Side-chain replacements in a nanobody directed at PilZ

The binder, a nanobody (VHH), covers a surface of the Pseudomonadota pilus assembly protein PilZ formed by β-strands and adjoining loops, where aromatic and aliphatic side chains lie among polar and charged ones. All structures and effects described here come from computational prediction of the interface, not from measurement.

Target sequence: MIDNKRRHPRLKHRAKIRMTVPASAVAVVVDMRDFSETGLFLLCANELIPPIGAVVEVQTTEFDDAPIQTAIVVRVEPDVGFGLEFAAR

Starting binder sequence: QVQLQESGGGLVQPGGSLRLSCAASGFTFSTAILSWVRQAPGEGREWVSRIMLALDMRYYADSVKGRFTIARDNVKNTLYLLMDSLKSDDTAVYYCARELRASDDNDIYDYWGQGTQVTVSS

The predicted pose of the binder on its target:
């Protein structure tokens, strides 16, 4: 069996994600902890965590004109952050 | 049924350029994590580049940074690898692969294409 474990470039500095809550017009920049095809997890202080079920928009800040992706808060980890699932397109 | 099909490989001289394509179907392309992975004769697989399509985040192995560009066409559900300044060390079969998850530790691929041969030879 060929070993397909390969080191990816480490995320030396976690990607900075702009998260916008359209209902409140709040926009914050937070660090992404991990990412999958179904969603992502964002690190942030408790007071910035939206409630489970909230619809948010996320966009990387790494470059201009990055796409905005709609997502729904599905998990909260107090003092750590929250998890999002991407909305169906 | 997930399918990934690569094309665009060929023989090229050092310093030359190629564009690889990967036609994708059977899954939601716009939120996928897709990678190019290559395998030289007698070697293990080496990750080359990754794109996280939902946020358009792009990553490159140090060995190809500045020479290769990952790109995509969401209308055609097609991933590209634009290869410039090719070297003999780039000779390999290039695979398009779908990742389950992007993290610091391991790449976990659940679907692979059949590969396309790139040969850099003078």
């Amino acid at each position: 069996m060929i070993d397909n474990k390969r080191r990816h470039p480490r995320l030396k500095h976690r990607a900075k994600i702009r998260m916008t809550v359209p209902a409140s017009a709040v926009a914050v920049v937070v660090d992404m902890r991990d990412f999958s095809e179904t969603g992502l997890f964002l690190l942030c202080a408790n007071e910035l965590i939206p409630p489970i079920g909230a619809v948010v928009e996320v966009q990387t800040t790494e470059f201009d004109d990055a796409p905005i992706q709609t997502a729904i808060v599905v998990r909260v980890e107090p003092d750590v952050g929250f998890g999002l699932e991407f909305a169906a397109r | 049924q997930v399918q990934l099909q690569e094309s665009g490989g060929g023989l090229v001289q050092p310093g030359g350029s190629l564009r690889l394509s990967c036609a994708a179907s059977g899954f939601t392309f716009s939120t996928a994590i897709l990678s190019w992975v290559r395998q030289a004769p007698g070697e293990g697989r080496e990750w080359v580049s990754r794109i996280m399509l939902a946020l358009d985040m792009r990553y490159y192995a140090d060995s190809v940074k500045g020479r290769f560009t990952i790109a995509r066409d969401n209308v055609k559900n097609t991933l590209y690898l634009l290869m410039d300044s090719l070297k003999s060390d780039d000779t390999a079969v290039y695979y398009c692969a779908r990742e389950l998850r992007a993290s610091d530790d391991n790449d976990i691929y659940d679907y692979w294409g059949q590969g396309t041969q790139v040969t850099v030879s003078s």

Numbering is sequential along each chain and follows no antibody scheme. Target residues are identified as such, and all others belong to the binder. Each candidate is built on and compared with the reference, the best design so far, which is initially the starting binder.

Candidate 1. Leucine 55 in CDR2, which rests against target Phe35 and Val58, is changed to histidine. In a word, the predicted result is worse, and by a wide margin. No reliable binding arrangement emerges, and the replacement is dropped. A polar imidazole is probably a poor substitute for leucine against these nonpolar side chains.

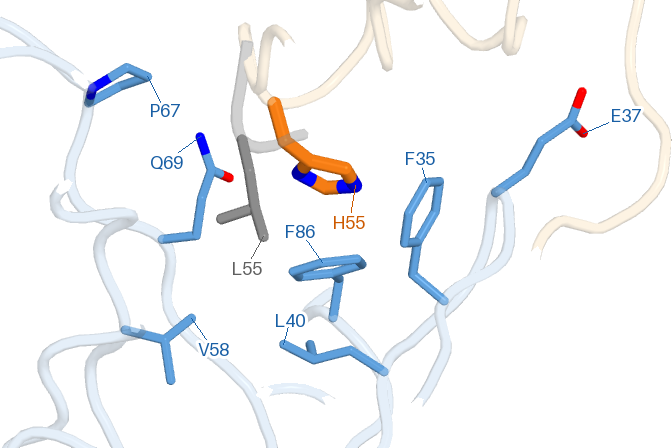
Leucine 55 to histidine, with the old side chain in gray, the new one in orange and target residues, including Phe35, Val58 and Phe86, in blue. Each close-up shows one of several predicted models, with close polar atoms joined by dashes; the description keeps to bonds found in a majority of the models.

Candidate 2. The replacements are threonine 31 to tyrosine in CDR1 and leucine 55 to tyrosine. Thr31 hydrogen-bonds to the backbone of target Glu37 and touches target Phe86, while Leu55 meets target Phe35 and Val58. The pair strongly disfavors predicted binding and is discarded. The binder cannot be placed with confidence; crowding at position 55 is plausible, but neither replacement is tested alone.

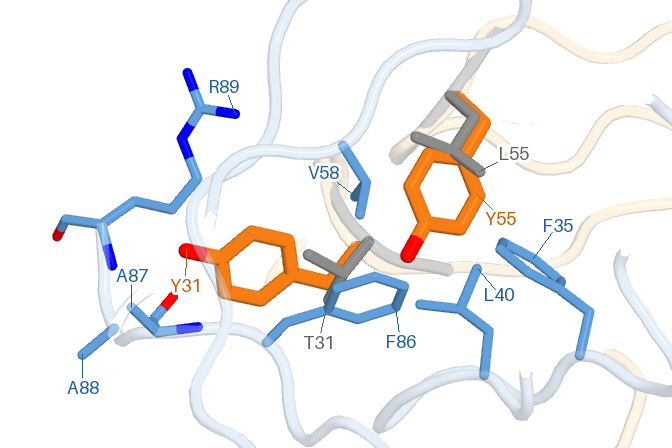
Threonine 31 to tyrosine and leucine 55 to tyrosine, laid onto the reference pose near target Phe35, Val58 and Phe86.

Candidate 3. Tyrosine 109 in CDR3, which only grazes target His8, is changed to histidine. The modelled interaction is essentially unaffected, and the reference stands. His109 has no persistent partner, suggesting that the original contact contributes little.

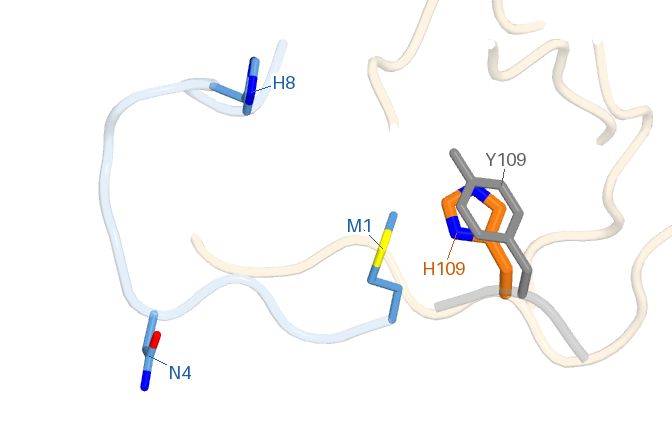
Tyrosine 109 to histidine, with target Met1, Asn4 and His8.

Candidate 4. Threonine 31, which contacts the backbone of target Glu37 and lies against target Phe86, is changed to glutamine. The prediction is best summed up as neutral, so threonine stays. Gln31 still touches target Phe86 and now hydrogen-bonds to the backbone of target Ala87, apparently an even trade.

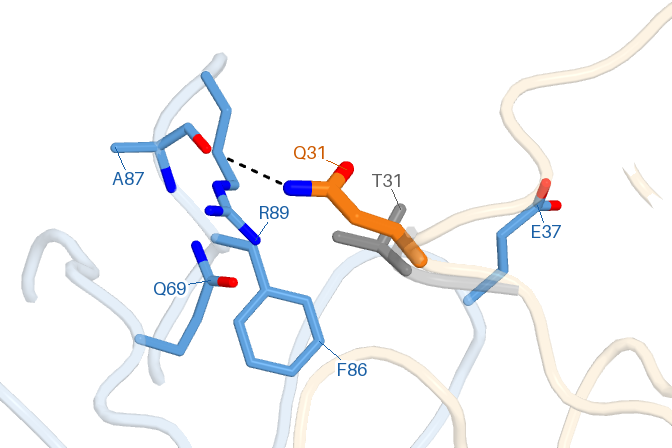
Threonine 31 to glutamine, near target Glu37, Phe86 and Ala87.

Candidate 5. Leucine 55 to valine is combined with arginine 101 to proline in CDR3. Leu55 sits against target Phe35 and Val58, whereas Arg101 brushes target Asp34 and Phe35. Together the replacements weigh heavily against computed binding, and neither is kept. No dependable pose is found. Valine may be too short to reach its partners, or proline may distort CDR3; the two effects cannot be separated.

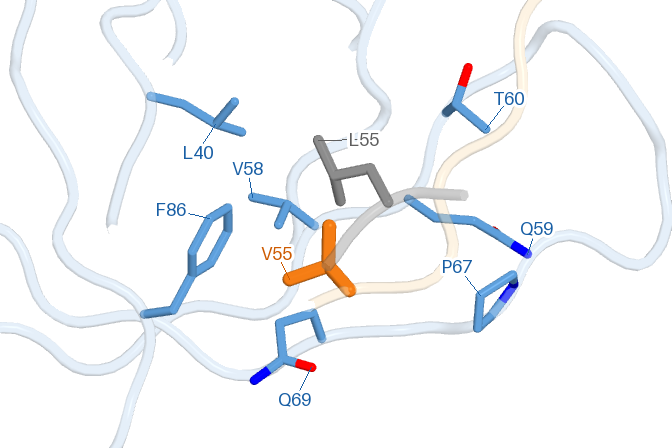
Leucine 55 to valine, near target Val58, Gln69 and Phe86.

Candidate 6. Aspartate 107 in CDR3, which lies against target Arg6 and His8, is changed to glutamate. The predicted interaction is little altered, and the reference remains. Glu107 makes no lasting contact, which implies that this link to the target's N-terminal segment is dispensable.

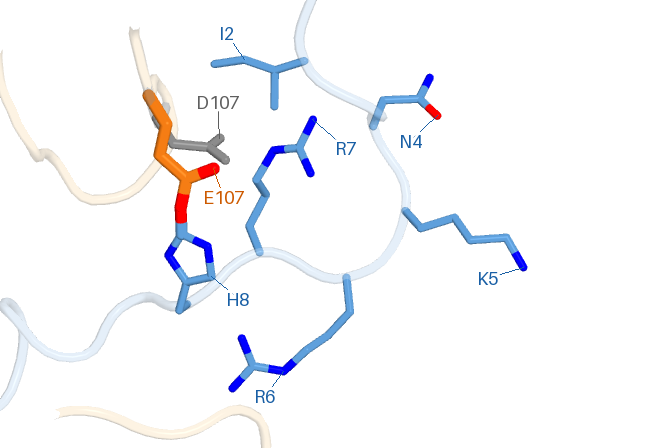
Aspartate 107 to glutamate, beside target Lys5, Arg6 and His8.

Candidate 7. The replacements are isoleucine 33 to glycine in CDR1 and aspartate 107 to serine. Ile33 contacts target Phe35 and Ser36, and Asp107 contacts target Arg6 and His8. In short, the computed effect is neutral, and neither is adopted. Gly33 only skims target Phe35, Ser107 only skims target His8, and Met57 leaves target Met32. New contacts from Asp104 to target Leu11 and from Asp105 to target Arg10 may compensate.

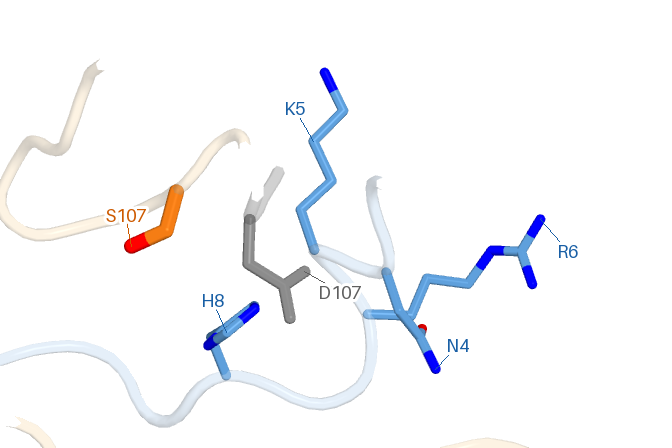
Aspartate 107 to serine, with target Asn4, Lys5, Arg6 and His8.

Candidate 8. Methionine 57 in CDR2, which lies among target Ala15, Met32 and Thr60, is changed to isoleucine. This replacement favors predicted binding, and the candidate becomes the reference. Ile57 keeps the same partners, while target Gln69 gains a hydrogen bond from the Ala54 backbone and a contact with Leu55. The shorter, branched side chain may let CDR2 settle more closely while still covering this largely nonpolar patch.

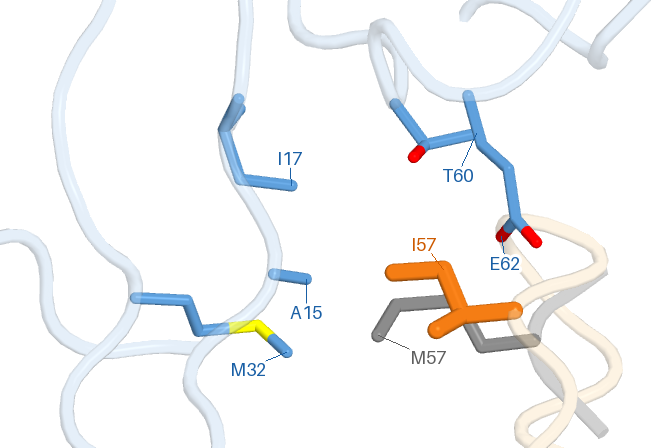
Methionine 57 to isoleucine, among target Ala15, Met32 and Thr60.

Candidate 9. Tyrosine 59 to methionine in CDR2 accompanies glutamate 99 to glutamine in CDR3. Tyr59 touches target Leu11 and Phe35, and Glu99 has no stable target contact. The modelled interaction benefits, and both replacements enter the reference. Met59 retains only target Phe35, and Gln99 still has no regular partner. Flexible methionine may fit the aromatic ring better, or removing a negative charge may help near the target's acidic residues, but the contacts do not settle the cause.

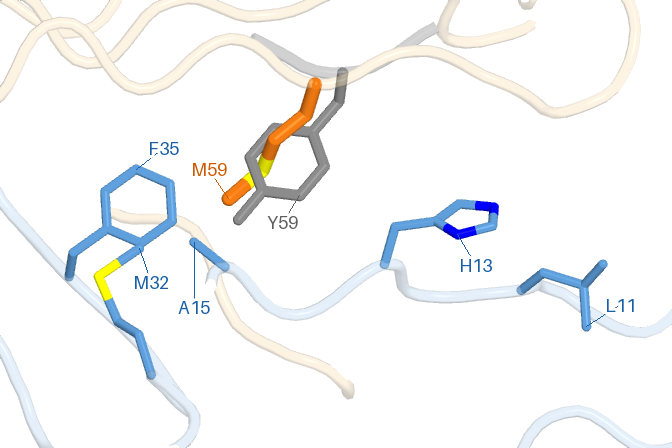
Tyrosine 59 to methionine, near target Leu11, Met32 and Phe35.

Candidate 10. Leucine 55, now against target Val58, Gln69 and Phe86, is changed to tryptophan. Put briefly, the prediction is much worse, and leucine is retained. Trp55 keeps those partners and also reaches target Leu40, Ala71 and Glu85. Other residues gain contacts too, but Ala54 loses its hydrogen bond to target Gln69, Met52 leaves target Phe86, and Ile57 exchanges target Ala15 for target Ile17. The bulky indole seems to make its contacts at the expense of the surrounding loop's fit.

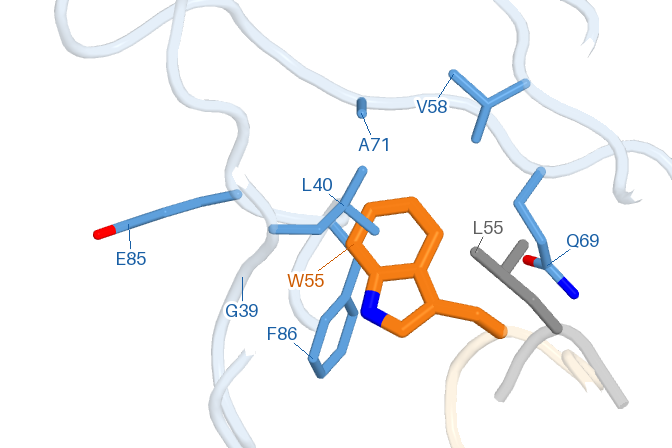
Leucine 55 to tryptophan, among target Leu40, Val58, Gln69 and Phe86.

Candidate 11. The replacements are isoleucine 57 to valine and, in CDR3, alanine 102 to tryptophan. Ile57 contacts target Ala15, Met32 and Thr60, while Ala102 rests on target Phe35 and shares a backbone hydrogen bond with it. The pair favors computed binding and is carried forward in the new reference. Both positions keep their contacts; in addition, Leu100 forms a backbone-to-backbone hydrogen bond with target Glu37, and Arg101 settles on target Ser36. Closer seating of CDR3 may explain the gain, although this comparison alone credits neither replacement.

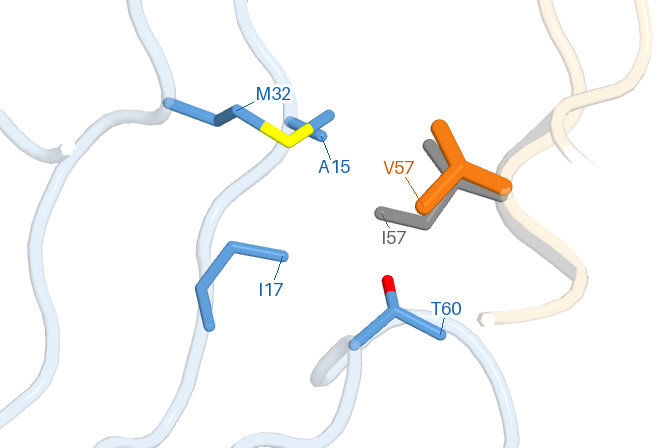
Isoleucine 57 to valine, with target Ala15, Ile17, Met32 and Thr60.

Candidate 12. Isoleucine 33 to aspartate is paired with valine 57 to tryptophan. Ile33 lies on target Phe35 and Ser36, and Val57 on target Ala15, Met32 and Thr60. The predicted interaction suffers severely, so the reference holds. The complex has no trustworthy arrangement. A charge against an aromatic ring, an oversized side chain at position 57, or both could be responsible.

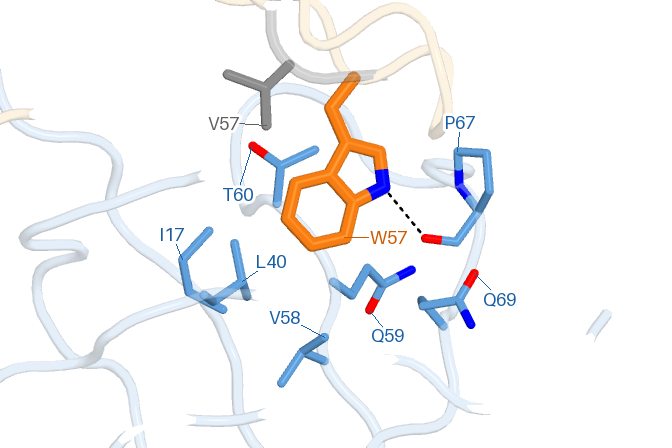
Valine 57 to tryptophan, near target Ile17, Val58 and Thr60.

Candidate 13. Tryptophan 102, which lies against target Phe35 and bonds to its backbone, is returned to alanine. The computed verdict is neutral, and tryptophan stays in the reference. Ala102 preserves both interactions. Leu100 loses its bond to target Glu37 while Thr31 gains one, and Arg101 trades target Ser36 for a salt bridge with target Asp34. The indole thus appears unnecessary, pointing to Val57 as the likelier source of the gain in candidate 11.

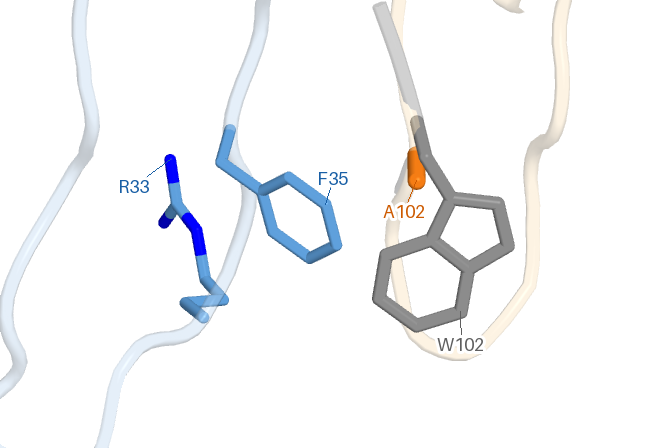
Tryptophan 102 to alanine, beside target Arg33 and Phe35.

Candidate 14. The replacements are methionine 52 to histidine in CDR2 and tryptophan 102 to asparagine. Met52 spans target Met32, Phe35 and Phe86, and Trp102 engages target Phe35. The combination greatly disfavors modelled binding and is set aside. His52 and Asn102 add hydrogen bonds to the backbones of target Ser36 and Phe35, respectively. However, positions 52 and 57 lose target Met32, Ala54 loses target Phe86, and Leu55 loses target Val58. The added bonds probably cannot repay this loss of nonpolar packing.

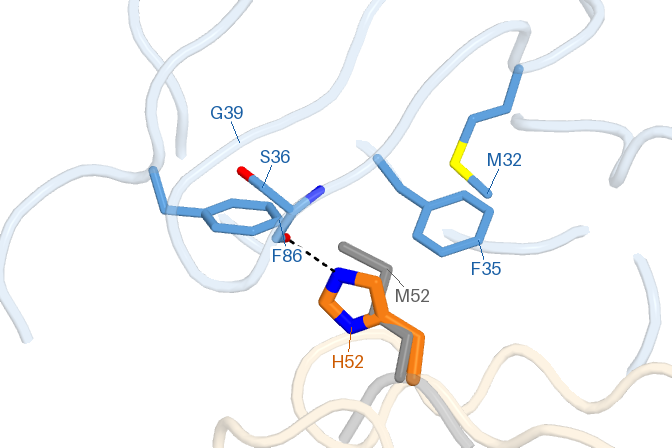
Methionine 52 to histidine, among target Met32, Phe35, Ser36 and Phe86.

Candidate 15. Serine 103 in CDR3, which touches target Asp34, is changed to tyrosine. The interaction is predicted to suffer greatly, and serine is kept. Tyr103 still meets target Asp34, but the bond between Leu100 and target Glu37 disappears. Candidate 13 loses that bond without penalty, so the contacts do not explain the result; the large ring may simply be hard to accommodate.

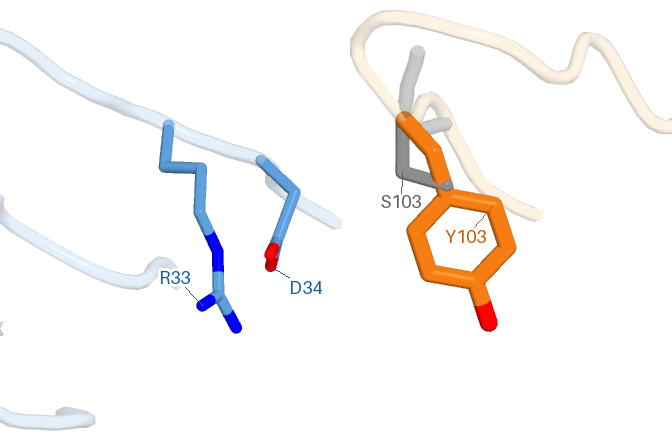
Serine 103 to tyrosine, beside target Arg33 and Asp34.

Candidate 16. Leucine 100 to valine and arginine 101 to glycine are made together in CDR3. Leu100 shares a backbone hydrogen bond with target Glu37, and Arg101 rests on target Ser36. In a word, the expected effect is neutral, leaving the reference unchanged. Both new residues make only glancing contact along target Phe35 to Glu37, suggesting that neither original side chain is essential.

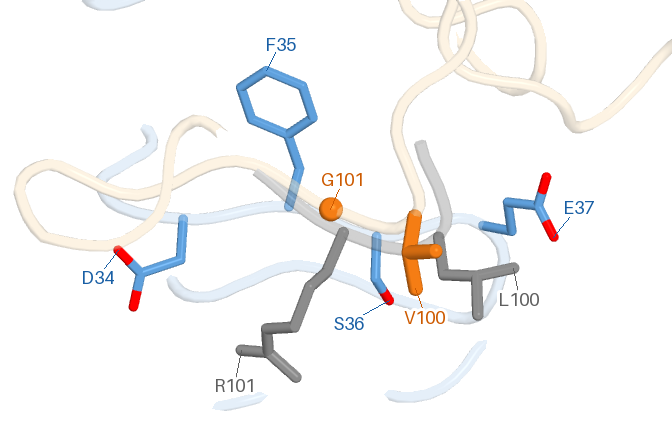
Leucine 100 to valine and arginine 101 to glycine, along target Asp34, Phe35, Ser36 and Glu37.

Candidate 17. Aspartate 56 in CDR2, which contacts target Pro67, is changed to phenylalanine. The replacement has a neutral influence on predicted binding and is not retained. Phe56 touches target Phe63 and Pro67, and Arg58 gains a salt bridge with target Glu62. These contacts with a target loop may be too exposed to add much.

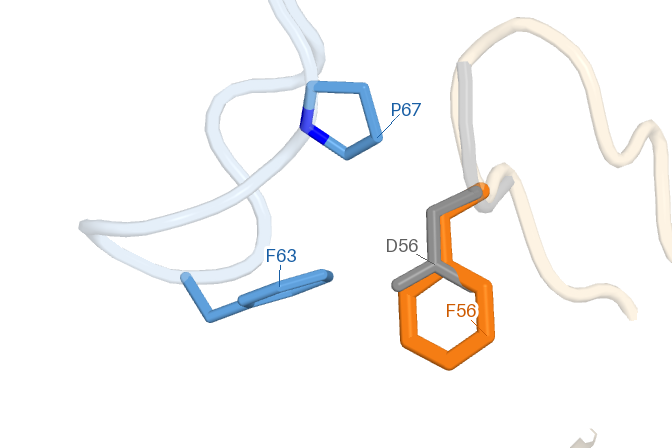
Aspartate 56 to phenylalanine, with target Phe63 and Pro67.

Candidate 18. Alanine 32 to asparagine in CDR1 is combined with alanine 54 to threonine in CDR2. Ala32 scarcely reaches target Glu37, while Ala54 lies on target Phe86 and bonds through its backbone to target Gln69. The computed interaction suffers, and both alanines stay. Asn32 remains marginal, and Thr54 touches target Gln69 and Phe86 without the hydrogen bond. The binder shifts, gaining contacts such as Leu55 with target Phe35 but losing those of Met52, Val57 and Leu100 with target Phe86, Met32 and Glu37, respectively. Extra bulk at position 54 may displace CDR2, though its effect is not isolated.

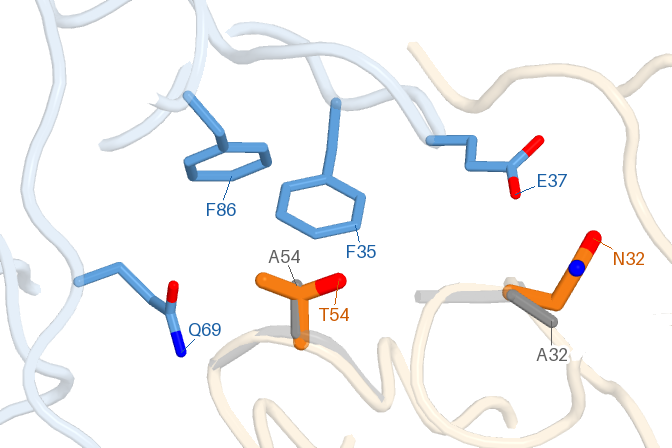
Alanine 32 to asparagine and alanine 54 to threonine, near target Phe35, Glu37, Gln69 and Phe86.

The best design overall is candidate 11, whose interface is confidently predicted and ranks far above that of the starting binder. It carries methionine 57 to valine, tyrosine 59 to methionine, glutamate 99 to glutamine and alanine 102 to tryptophan.

Final binder sequence: QVQLQESGGGLVQPGGSLRLSCAASGFTFSTAILSWVRQAPGEGREWVSRIMLALDVRMYADSVKGRFTIARDNVKNTLYLLMDSLKSDDTAVYYCARQLRWSDDNDIYDYWGQGTQVTVSS

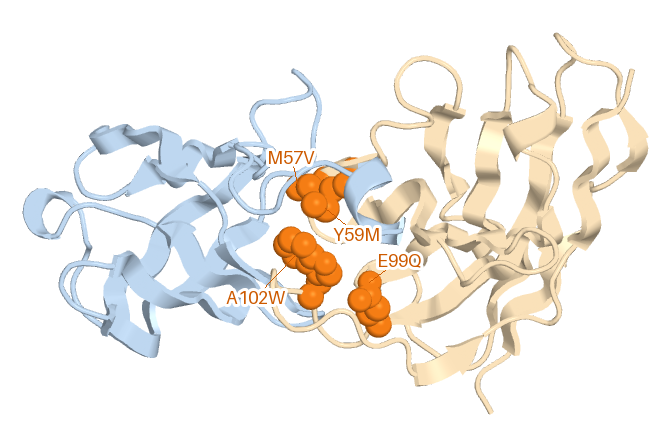
The whole final complex, with the target in pale blue, the binder in pale orange and side chains that differ from the start as orange spheres.

The predictions favor a binder that presents modestly sized nonpolar CDR2 side chains to the surface around target Met32, Phe35, Val58 and Phe86. The clearest preferences are leucine at position 55 and a compact, branched valine or isoleucine at 57. Methionine at 52, alanine at 54, and Met59 with Gln99 are also favored, although that evidence comes from paired replacements. In CDR3, position 102 bonds to target Phe35 through its backbone and accepts either alanine or tryptophan, while position 103 prefers the small serine to tyrosine. Positions 31, 56, 100, 101, 107 and 109 each tolerate some change without gain.

The predictions argue against histidine or tryptophan at 55 and, less directly, against added bulk at 54 or 57 and polar groups at 33 or 52. On this surface, extra contacts do not appear to make up for disturbing the fit of CDR2.